Designing a minibinder against YwnH

The target is phosphinothricin acetyltransferase YwnH.

Target sequence: MRVRLAEPKDTVSIAAIYNQGIEERSSTFETAPRSLADMLDRINAMERYPVLVMVDEANQVFGWAGLSSYRGRACYDGIADFSIYLDRSVRGEGLGKQLLQSLLAEAEARGFWKVLSRIFTFNHASLALCEACGFRQVGVYEKHACLEGRWLDCVIVERLFPINQPA

Starting binder: SEEEEEEILDEGIEKLFEILKDLKKQLKANPDDPEASAAYKKFLKKLEGLVKYTQERQAERRAAKARQ

This is the structural model for those sequences.
């Protein structure tokens, strides 16, 4: 397994893995599948918000991670939201840490001073992964999402890159 | 060769991606343009087909290598 920047040829695989998370209700607030067009838009934004894929030697995609915009105000320009997804077949093999560490390296190199995410409190695997990668748990938003009639609590996690903080 | 085929397929994917990128820019400027909207849908379908074909070819090479 190796990590590289996503390419247009990866879009179908990226969408398929993301849609596994929707089916499982484990890693996203969305309930409708993402289209190829949505993933192309994400790849089009990669100059600022990189997308990485984890591939085998045959270039088959088994995971992806990416940054996205946090908020539209200039004072938050150094903050990105992040997401990470592994195919069902490779979960629990330590590959998530490799992929997230690669994303954090890209975020730092591109000048971000913080990445963050909201993670459902029951998603213990993602919370453990973030802790292993140096994230701090900021707090819990109670009843933050209503997904199919269920109220869900979200842990806010953050990772700082002090070298990129303006003087 | 397999390397030449992969390069041709990758070039085709990159060309379709650039076409879609340009059409998206046109639709941002004029969201109601019916010709640009129809072209976007057409080329998106072509890109999906080409990506799936490329993935199938790679899977065939992987299976053939495993039999050796």
């Amino acid at each position: 397994m190796r990590v590289r920047l996503a390419e247009p040829k990866d879009t179908v695989s990226i969408a398929a893995i993301y849609n596994q998370g929707i089916e499982e209700r484990s890693s996203t607030f969305e309930t409708a599948p993402r289209s190829l067009a949505d993933m192309l838009d994400r790849i089009n934004a990669m100059e600022r918000y990189p997308v990485l894929v984890m591939v085998d030697e045959a270039n088959q995609v088994f995971g992806w991670a990416g940054l996205s915009s946090y908020r539209g105000r200039a004072c938050y320009d150094g903050i990105a939201d992040f997401s990470i997804y592994l195919d069902r077949s490779v979960r629990g093999e330590g590959l998530g840490k490799q992929l997230l560490q690669s994303l954090l390296a890209e975020a730092e190199a591109r000048g971000f001073w913080k990445v963050l995410s909201r993670i459902f409190t029951f998603n213990h695997a993602s919370l453990a992964l973030c802790e292993a990668c140096g994230f701090r748990q900021v707090g819990v938003y109670e009843k933050h999402a209503c997904l199919e009639g269920r109220w869900l609590d979200c842990v806010i996690v953050e990772r700082l890159f002090p070298i990129n903080q303006p003087a | 060769s397999e390397e030449e085929e992969e390069e041709i397929l990758d070039e085709g994917i990159e060309k379709l991606f650039e076409i879609l990128k340009d059409l998206k820019k046109q639709l941002k400027a004029n969201p109601d343009d019916p010709e640009a909207s129809a072209a976007y849908k057409k080329f998106l379908k072509k890109l999906e087909g080409l990506v799936k074909y490329t993935q199938e070819r790679q899977a065939e090479r992987r299976a053939a290598k495993a039999r050796q």

All structures and binding effects here are computed, so experiments might show something different.

1. The first design applies L44A+V51E to the starting binder, our initial template (the best design so far), which has no reliable placement on the target. The pair is computed to be unfavorable. The binder remains unplaced, so contacts cannot explain the result, though both swaps remove hydrophobic surface from helix 2.

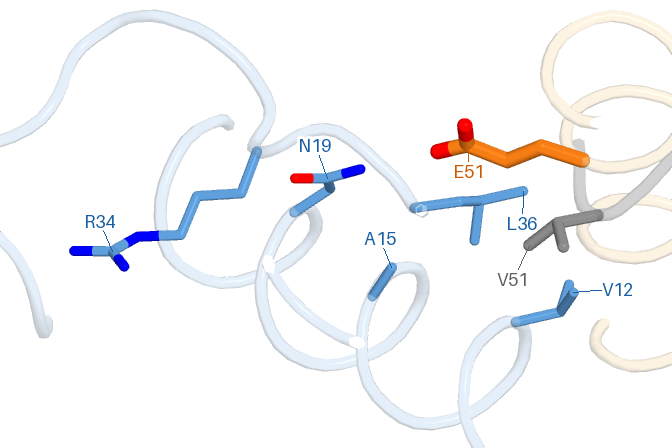
V51E near target Val12 and Leu36, with the old binder overlaid on the new pose, the old side chain gray, the new orange and target residues blue. The close-ups each come from a single predicted structure, whose polar contacts are dashed; only those that persist from model to model count as bonds in the text.

2. I13N+F17V+L47V+R62M alters both helices of the same unplaced template. Predicted binding is reduced. Again no dependable interface emerges to suggest a reason.

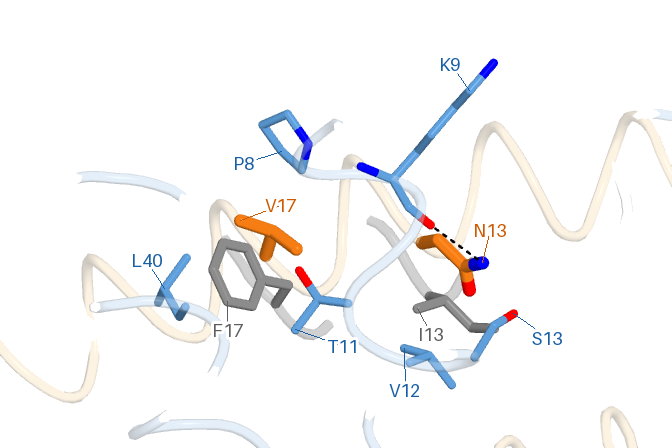
F17V and I13N near target Pro8, Val12 and Leu40, with the old binder overlaid on the new pose.

3. E6M+L47F+K65R replaces three residues that have no established contacts. The combination is predicted to be beneficial and becomes the template. The binder now adopts a defined position, with its Phe47 against target Thr11, Leu36 and Leu40, while its Met6 and Arg65 make no consistent contact. The larger ring plausibly anchors helix 2 on this mostly nonpolar patch, although that swap is not tested alone.

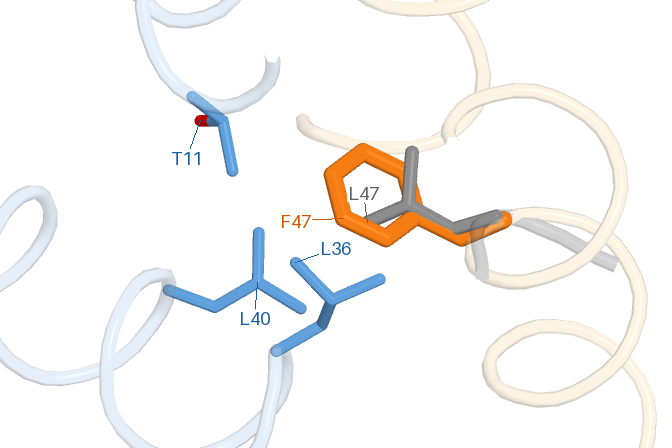
L47F beside target Thr11, Leu36 and Leu40, with the old binder overlaid on the new pose.

4. In the template, Ile13 grazes target Pro8, Lys9 and Val12, Glu48 rests on target Leu36, and Val51 meets target Val12 and Leu36. With I13E+E48Y+V51I, the design is far less likely to bind, by the model. Its placement becomes uncertain, perhaps because a new charge and added bulk fit poorly around these hydrophobic residues.

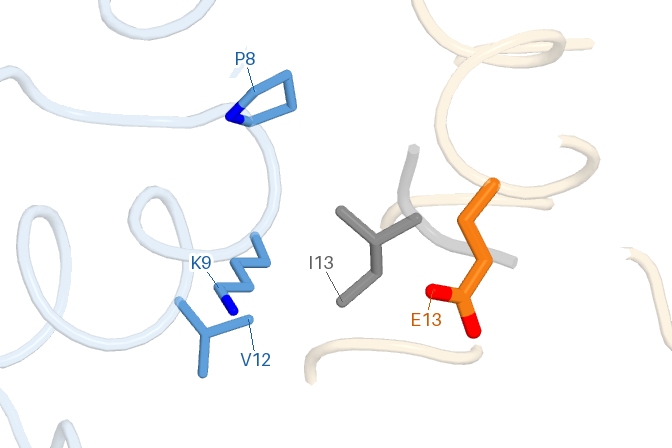
I13E near target Pro8, Lys9 and Val12, with the variant overlaid on the earlier pose.

5. F17M+Q55V changes binder Phe17, which contacts target Pro8, Leu40, Ile43 and Asn44, and binder Gln55, which lies against target Val12 and hydrogen-bonds to its backbone. The result is a poorer predicted binder, with no settled position. Valine's side chain cannot form that hydrogen bond, which may be part of the cost.

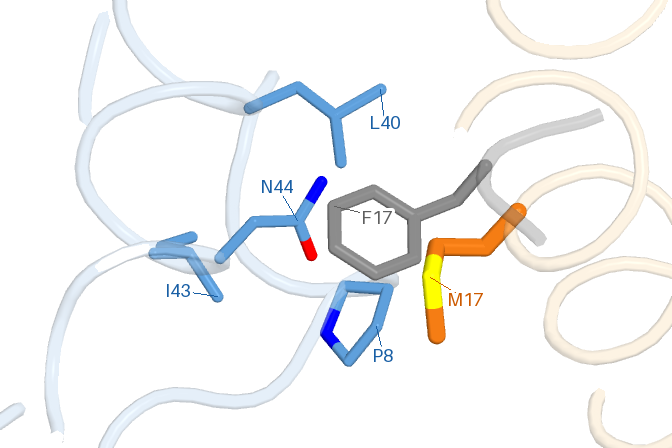
F17M among target Pro8, Leu40, Ile43 and Asn44.

6. F17Y+Y40K+E48D revisits the same phenylalanine, along with binder Tyr40, which brushes target Ala37, and binder Glu48, on target Leu36. The swaps are predicted to be strongly deleterious. No clear binding mode remains. A hydroxyl may be unwelcome beside target Leu40, and aspartate may be too short to cover target Leu36.

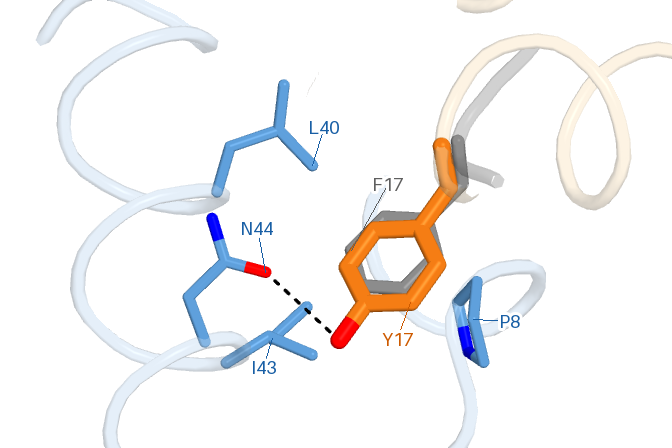
F17Y among target Pro8, Leu40, Ile43 and Asn44.

7. F17V+L44M pairs another replacement of that ring with a swap at binder Leu44, which sits on target Ala37. Predicted binding is improved, and both swaps enter the template. Val17 keeps target Pro8 and Leu40, while Met44 reaches target Leu36 as well as Ala37. Binder Ile13, Leu20 and Arg62 gain packing against target Val12, Leu40 and Gln60, respectively. A compact valine and a flexible methionine may let the helices seat more closely. F17V also appeared in design 2, so its value may depend on its neighbors.

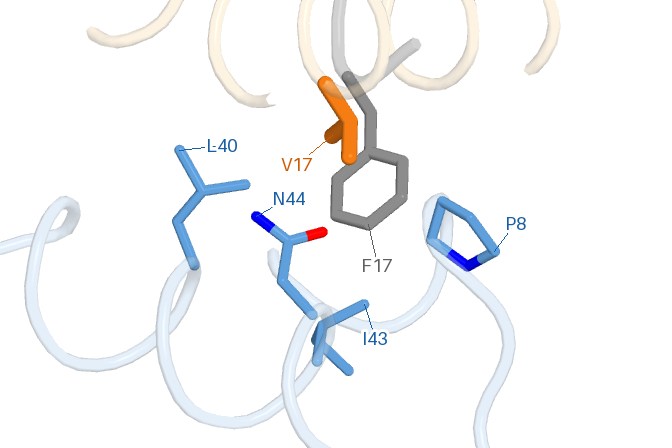
F17V among target Pro8, Leu40, Ile43 and Asn44.

8. Next comes E14T+F47L+Q58M+R65K. In the template, Glu14 skims target Pro8 and Lys9, Phe47 covers target Thr11 and Leu36, and Gln58 hydrogen-bonds to target Ser13. Arg65 makes a salt bridge with target Asp56 and a hydrogen bond to target Gln60. The set is computed to be highly unfavorable. Thr14 meets target Pro8 and Leu47 meets target Leu36 and Leu40, but Met58 makes only glancing contact and Lys65 disengages. Binder Ile13, Met44 and Arg62 also lose packing. Removing both the ring and the arginine may loosen helix 2 at widely separated points.

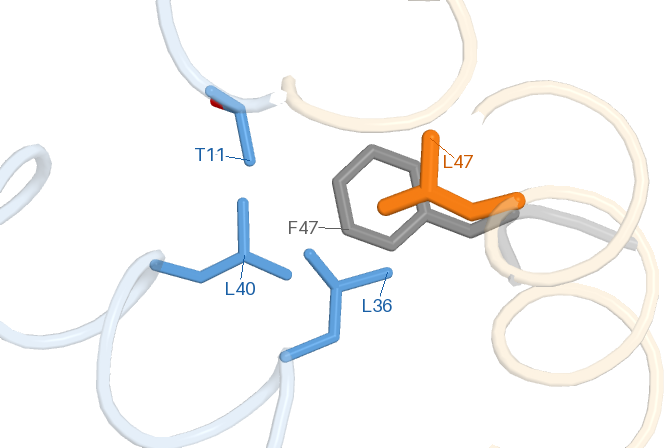
F47L beside target Thr11, Leu36 and Leu40.

9. E14T+Q58I again replaces the glutamate near target Pro8 and the glutamine bonded to target Ser13. This is a better predicted binder and the new template. Thr14 settles on target Pro8, Ile58 lightly touches target Val12, Ser13 and Gln60, and binder Gln55 gains target Ala16. The added packing seems to outweigh the lost hydrogen bond, suggesting that E14T was not the main problem in design 8.

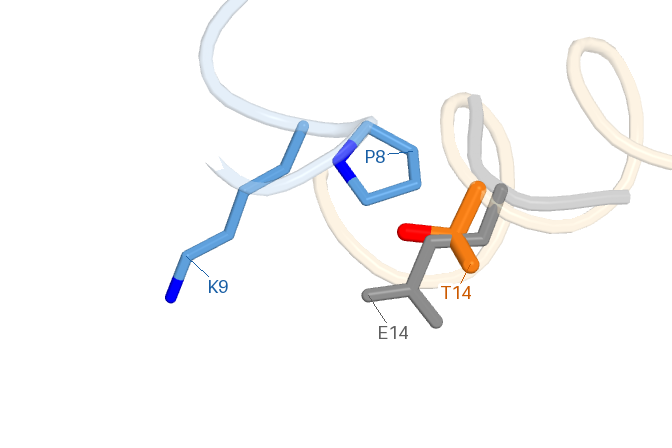
E14T beside target Pro8 and Lys9.

10. I13L+R62Q acts on binder Ile13, against target Lys9 and Val12, and binder Arg62, which lies along target Gln60, pairs with target Asp87 and hydrogen-bonds to target Ser89. Predicted binding is greatly reduced. The binder can no longer be placed reliably. Neutral glutamine cannot keep the salt bridge, and leucine's different branching may also matter.

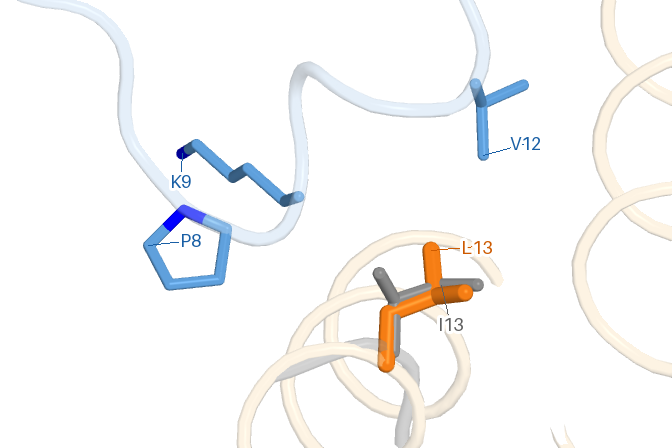
I13L beside target Pro8, Lys9 and Val12.

11. V17G+K21S trims binder Val17, on target Pro8 and Leu40, and binder Lys21, on target Asn44. The pair is predicted to be severely deleterious, and no well-defined complex results. Both swaps remove packing surface, and glycine may also destabilize helix 1.

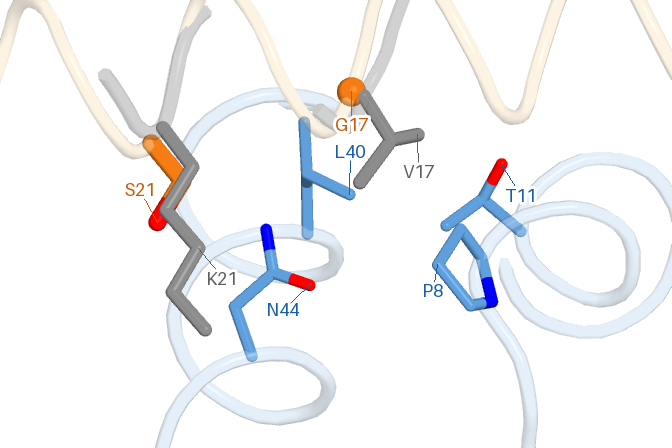
V17G and K21S near target Pro8, Thr11, Leu40 and Asn44.

12. T14D+R65K exchanges the threonine on target Pro8 and the arginine bonded to target Gln60. By the model, this design is much less likely to bind. Neither new residue holds a contact, and binder Asp10, Ile13 and Leu20 lose their packing against target Lys9, Val12 and Leu40, respectively. Aspartate lacks a methyl group to set against proline, while lysine keeps arginine's charge but perhaps lacks the necessary reach.

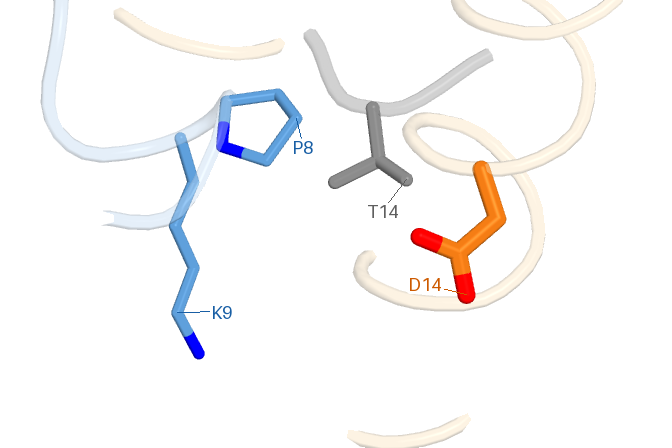
T14D beside target Pro8 and Lys9.

13. D10A+K21F+K24L+E48D alters binder residues that touch target Lys9, Asn44, Asp41 and Leu36, respectively, with Lys24 forming a salt bridge. The outcome is a far poorer predicted binder. Ala10 retains target Lys9 and Phe21 spreads over target Leu40, Ile43 and Asn44, but Leu24 and Asp48 scarcely reach their partners. The binder shifts, and its Thr14 and Val17 leave target Pro8. The ring's new contacts apparently cannot offset this displacement and the missing salt bridge.

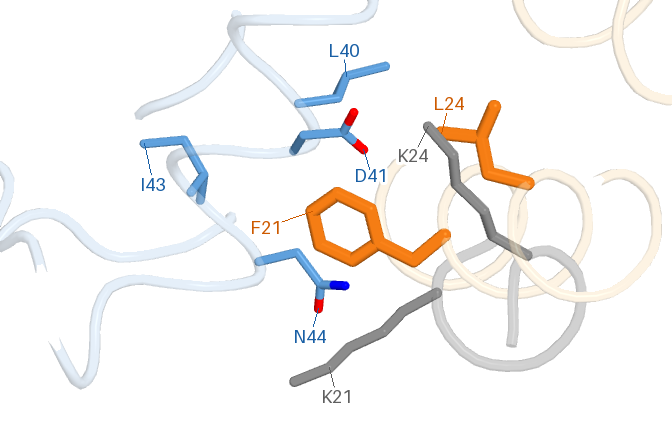
K21F and K24L near target Leu40, Asp41, Ile43 and Asn44.

14. V17L+M44N+F47K+Q55F changes binder Val17 (on target Pro8 and Leu40), Met44 (on target Ala37), Phe47 (on target Thr11 and Leu36) and Gln55 (on target Val12 and Ala16). It is computed to be very unfavorable. The binder has no dependable position, plausibly because polar groups replace hydrophobic ones and phenylalanine cannot hydrogen-bond to the target backbone.

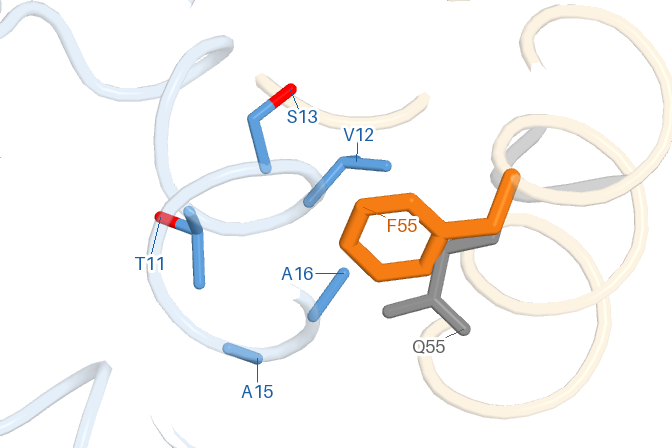
Q55F near target Val12 and Ala16, with the variant overlaid on the earlier pose.

15. D10E+V17E+L20K+R65K replaces binder Asp10, on target Lys9, binder Val17 and Leu20, which share target Leu40, and binder Arg65, bonded to target Gln60. Predicted binding is sharply reduced. The binder takes a different position, where none of the new residues makes a lasting contact. The cost of burying charges against target Leu40 is a likely contributor.

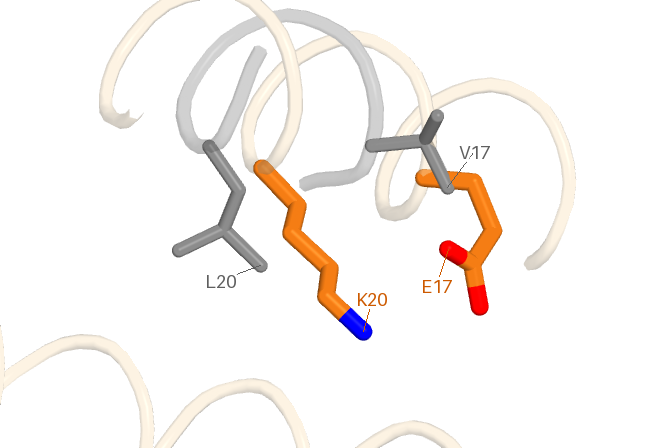
V17E and L20K, with the old binder overlaid on the new pose and no target residue near enough to draw.

16. E3D+E5I+K21L+T54S changes two glutamates without stable contacts, plus binder Lys21, on target Asn44, and binder Thr54, on target Val12. The set is computed to be favorable and is carried forward. Asp3 and Ile5 remain unengaged, Ser54 keeps target Val12, and Leu21 spans target Leu40 and Asn44. Binder Met44 also gains target Leu40, while binder Phe47 loses target Thr11. Fuller hydrophobic coverage of target Leu40 may explain the gain, though no swap is isolated.

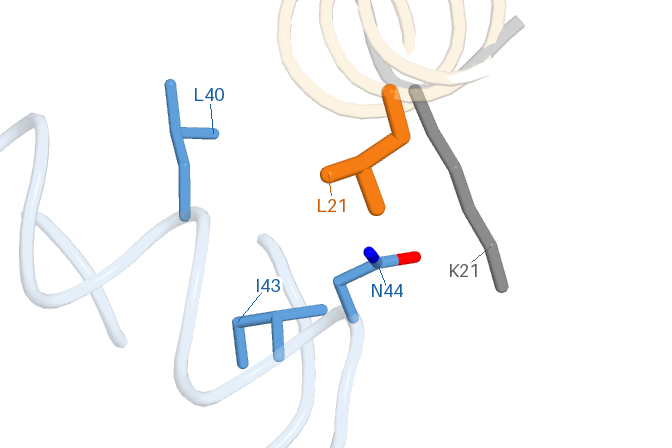
K21L beside target Leu40, Ile43 and Asn44.

17. L20R+R62K swaps the leucine on target Leu40 and the arginine engaging target Gln60, Asp87 and Ser89. The pair is predicted to be strongly deleterious. Yet Arg20 touches target Ala37 and Leu40 and forms a salt bridge with target Asp41, while Lys62 keeps the bridge to target Asp87 and adds target Phe62 and the Val61 backbone. The losses may matter more: the bond to target Ser89 disappears, binder Thr14 leaves target Pro8, and binder Leu21 and Met44 leave target Leu40.

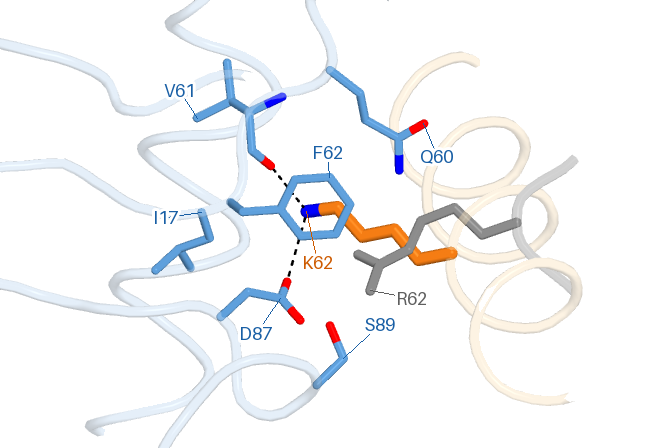
R62K among target Gln60, Val61, Phe62, Asp87 and Ser89.

Design 16 is the best overall and a far better predicted binder than the start. It carries E3D+E5I+E6M+E14T+F17V+K21L+L44M+L47F+T54S+Q58I+K65R.

Final binder: SEDEIMEILDEGITKLVEILLDLKKQLKANPDDPEASAAYKKFMKKFEGLVKYSQERIAERRAARARQ

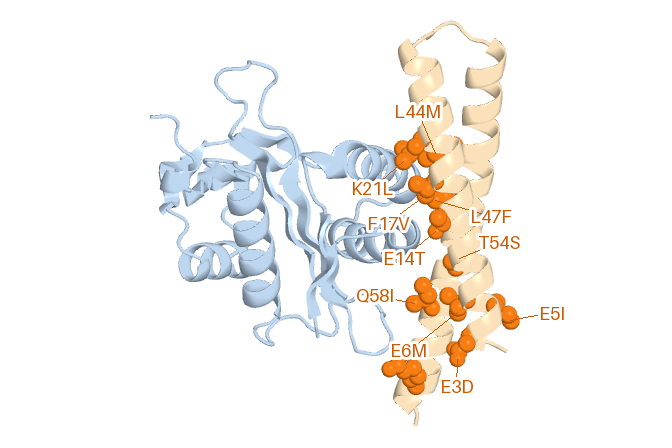
The final complex, with the target pale blue, the binder pale orange and side chains that differ from the start as orange spheres.

The predictions favor a binder that covers target Pro8, Val12, Leu36 and Leu40 with well-fitted nonpolar surface. On binder helix 1, this means the beta-branched Ile13, Thr14 and Val17, followed by leucines at 20 and 21. On helix 2, it means a flexible Met44, an aromatic Phe47 and a compact Val51, with Glu48 long enough to lie against target Leu36.

Around that core, the predictions favor long polar side chains on the binder: Lys24 for target Asp41, Gln55 for the backbone of target Val12, and arginines at 62 and 65 for the target loops bearing Gln60, Asp87 and Ser89.

They disfavor charges at binder positions 13, 17, 20, 47 and 51, glycine at 17, and new contacts gained at the expense of core packing. Even the conservative swaps I13L, E48D, R62K and R65K appear only in much poorer predicted binders. Because every design combines swaps, these preferences for individual positions remain inferences.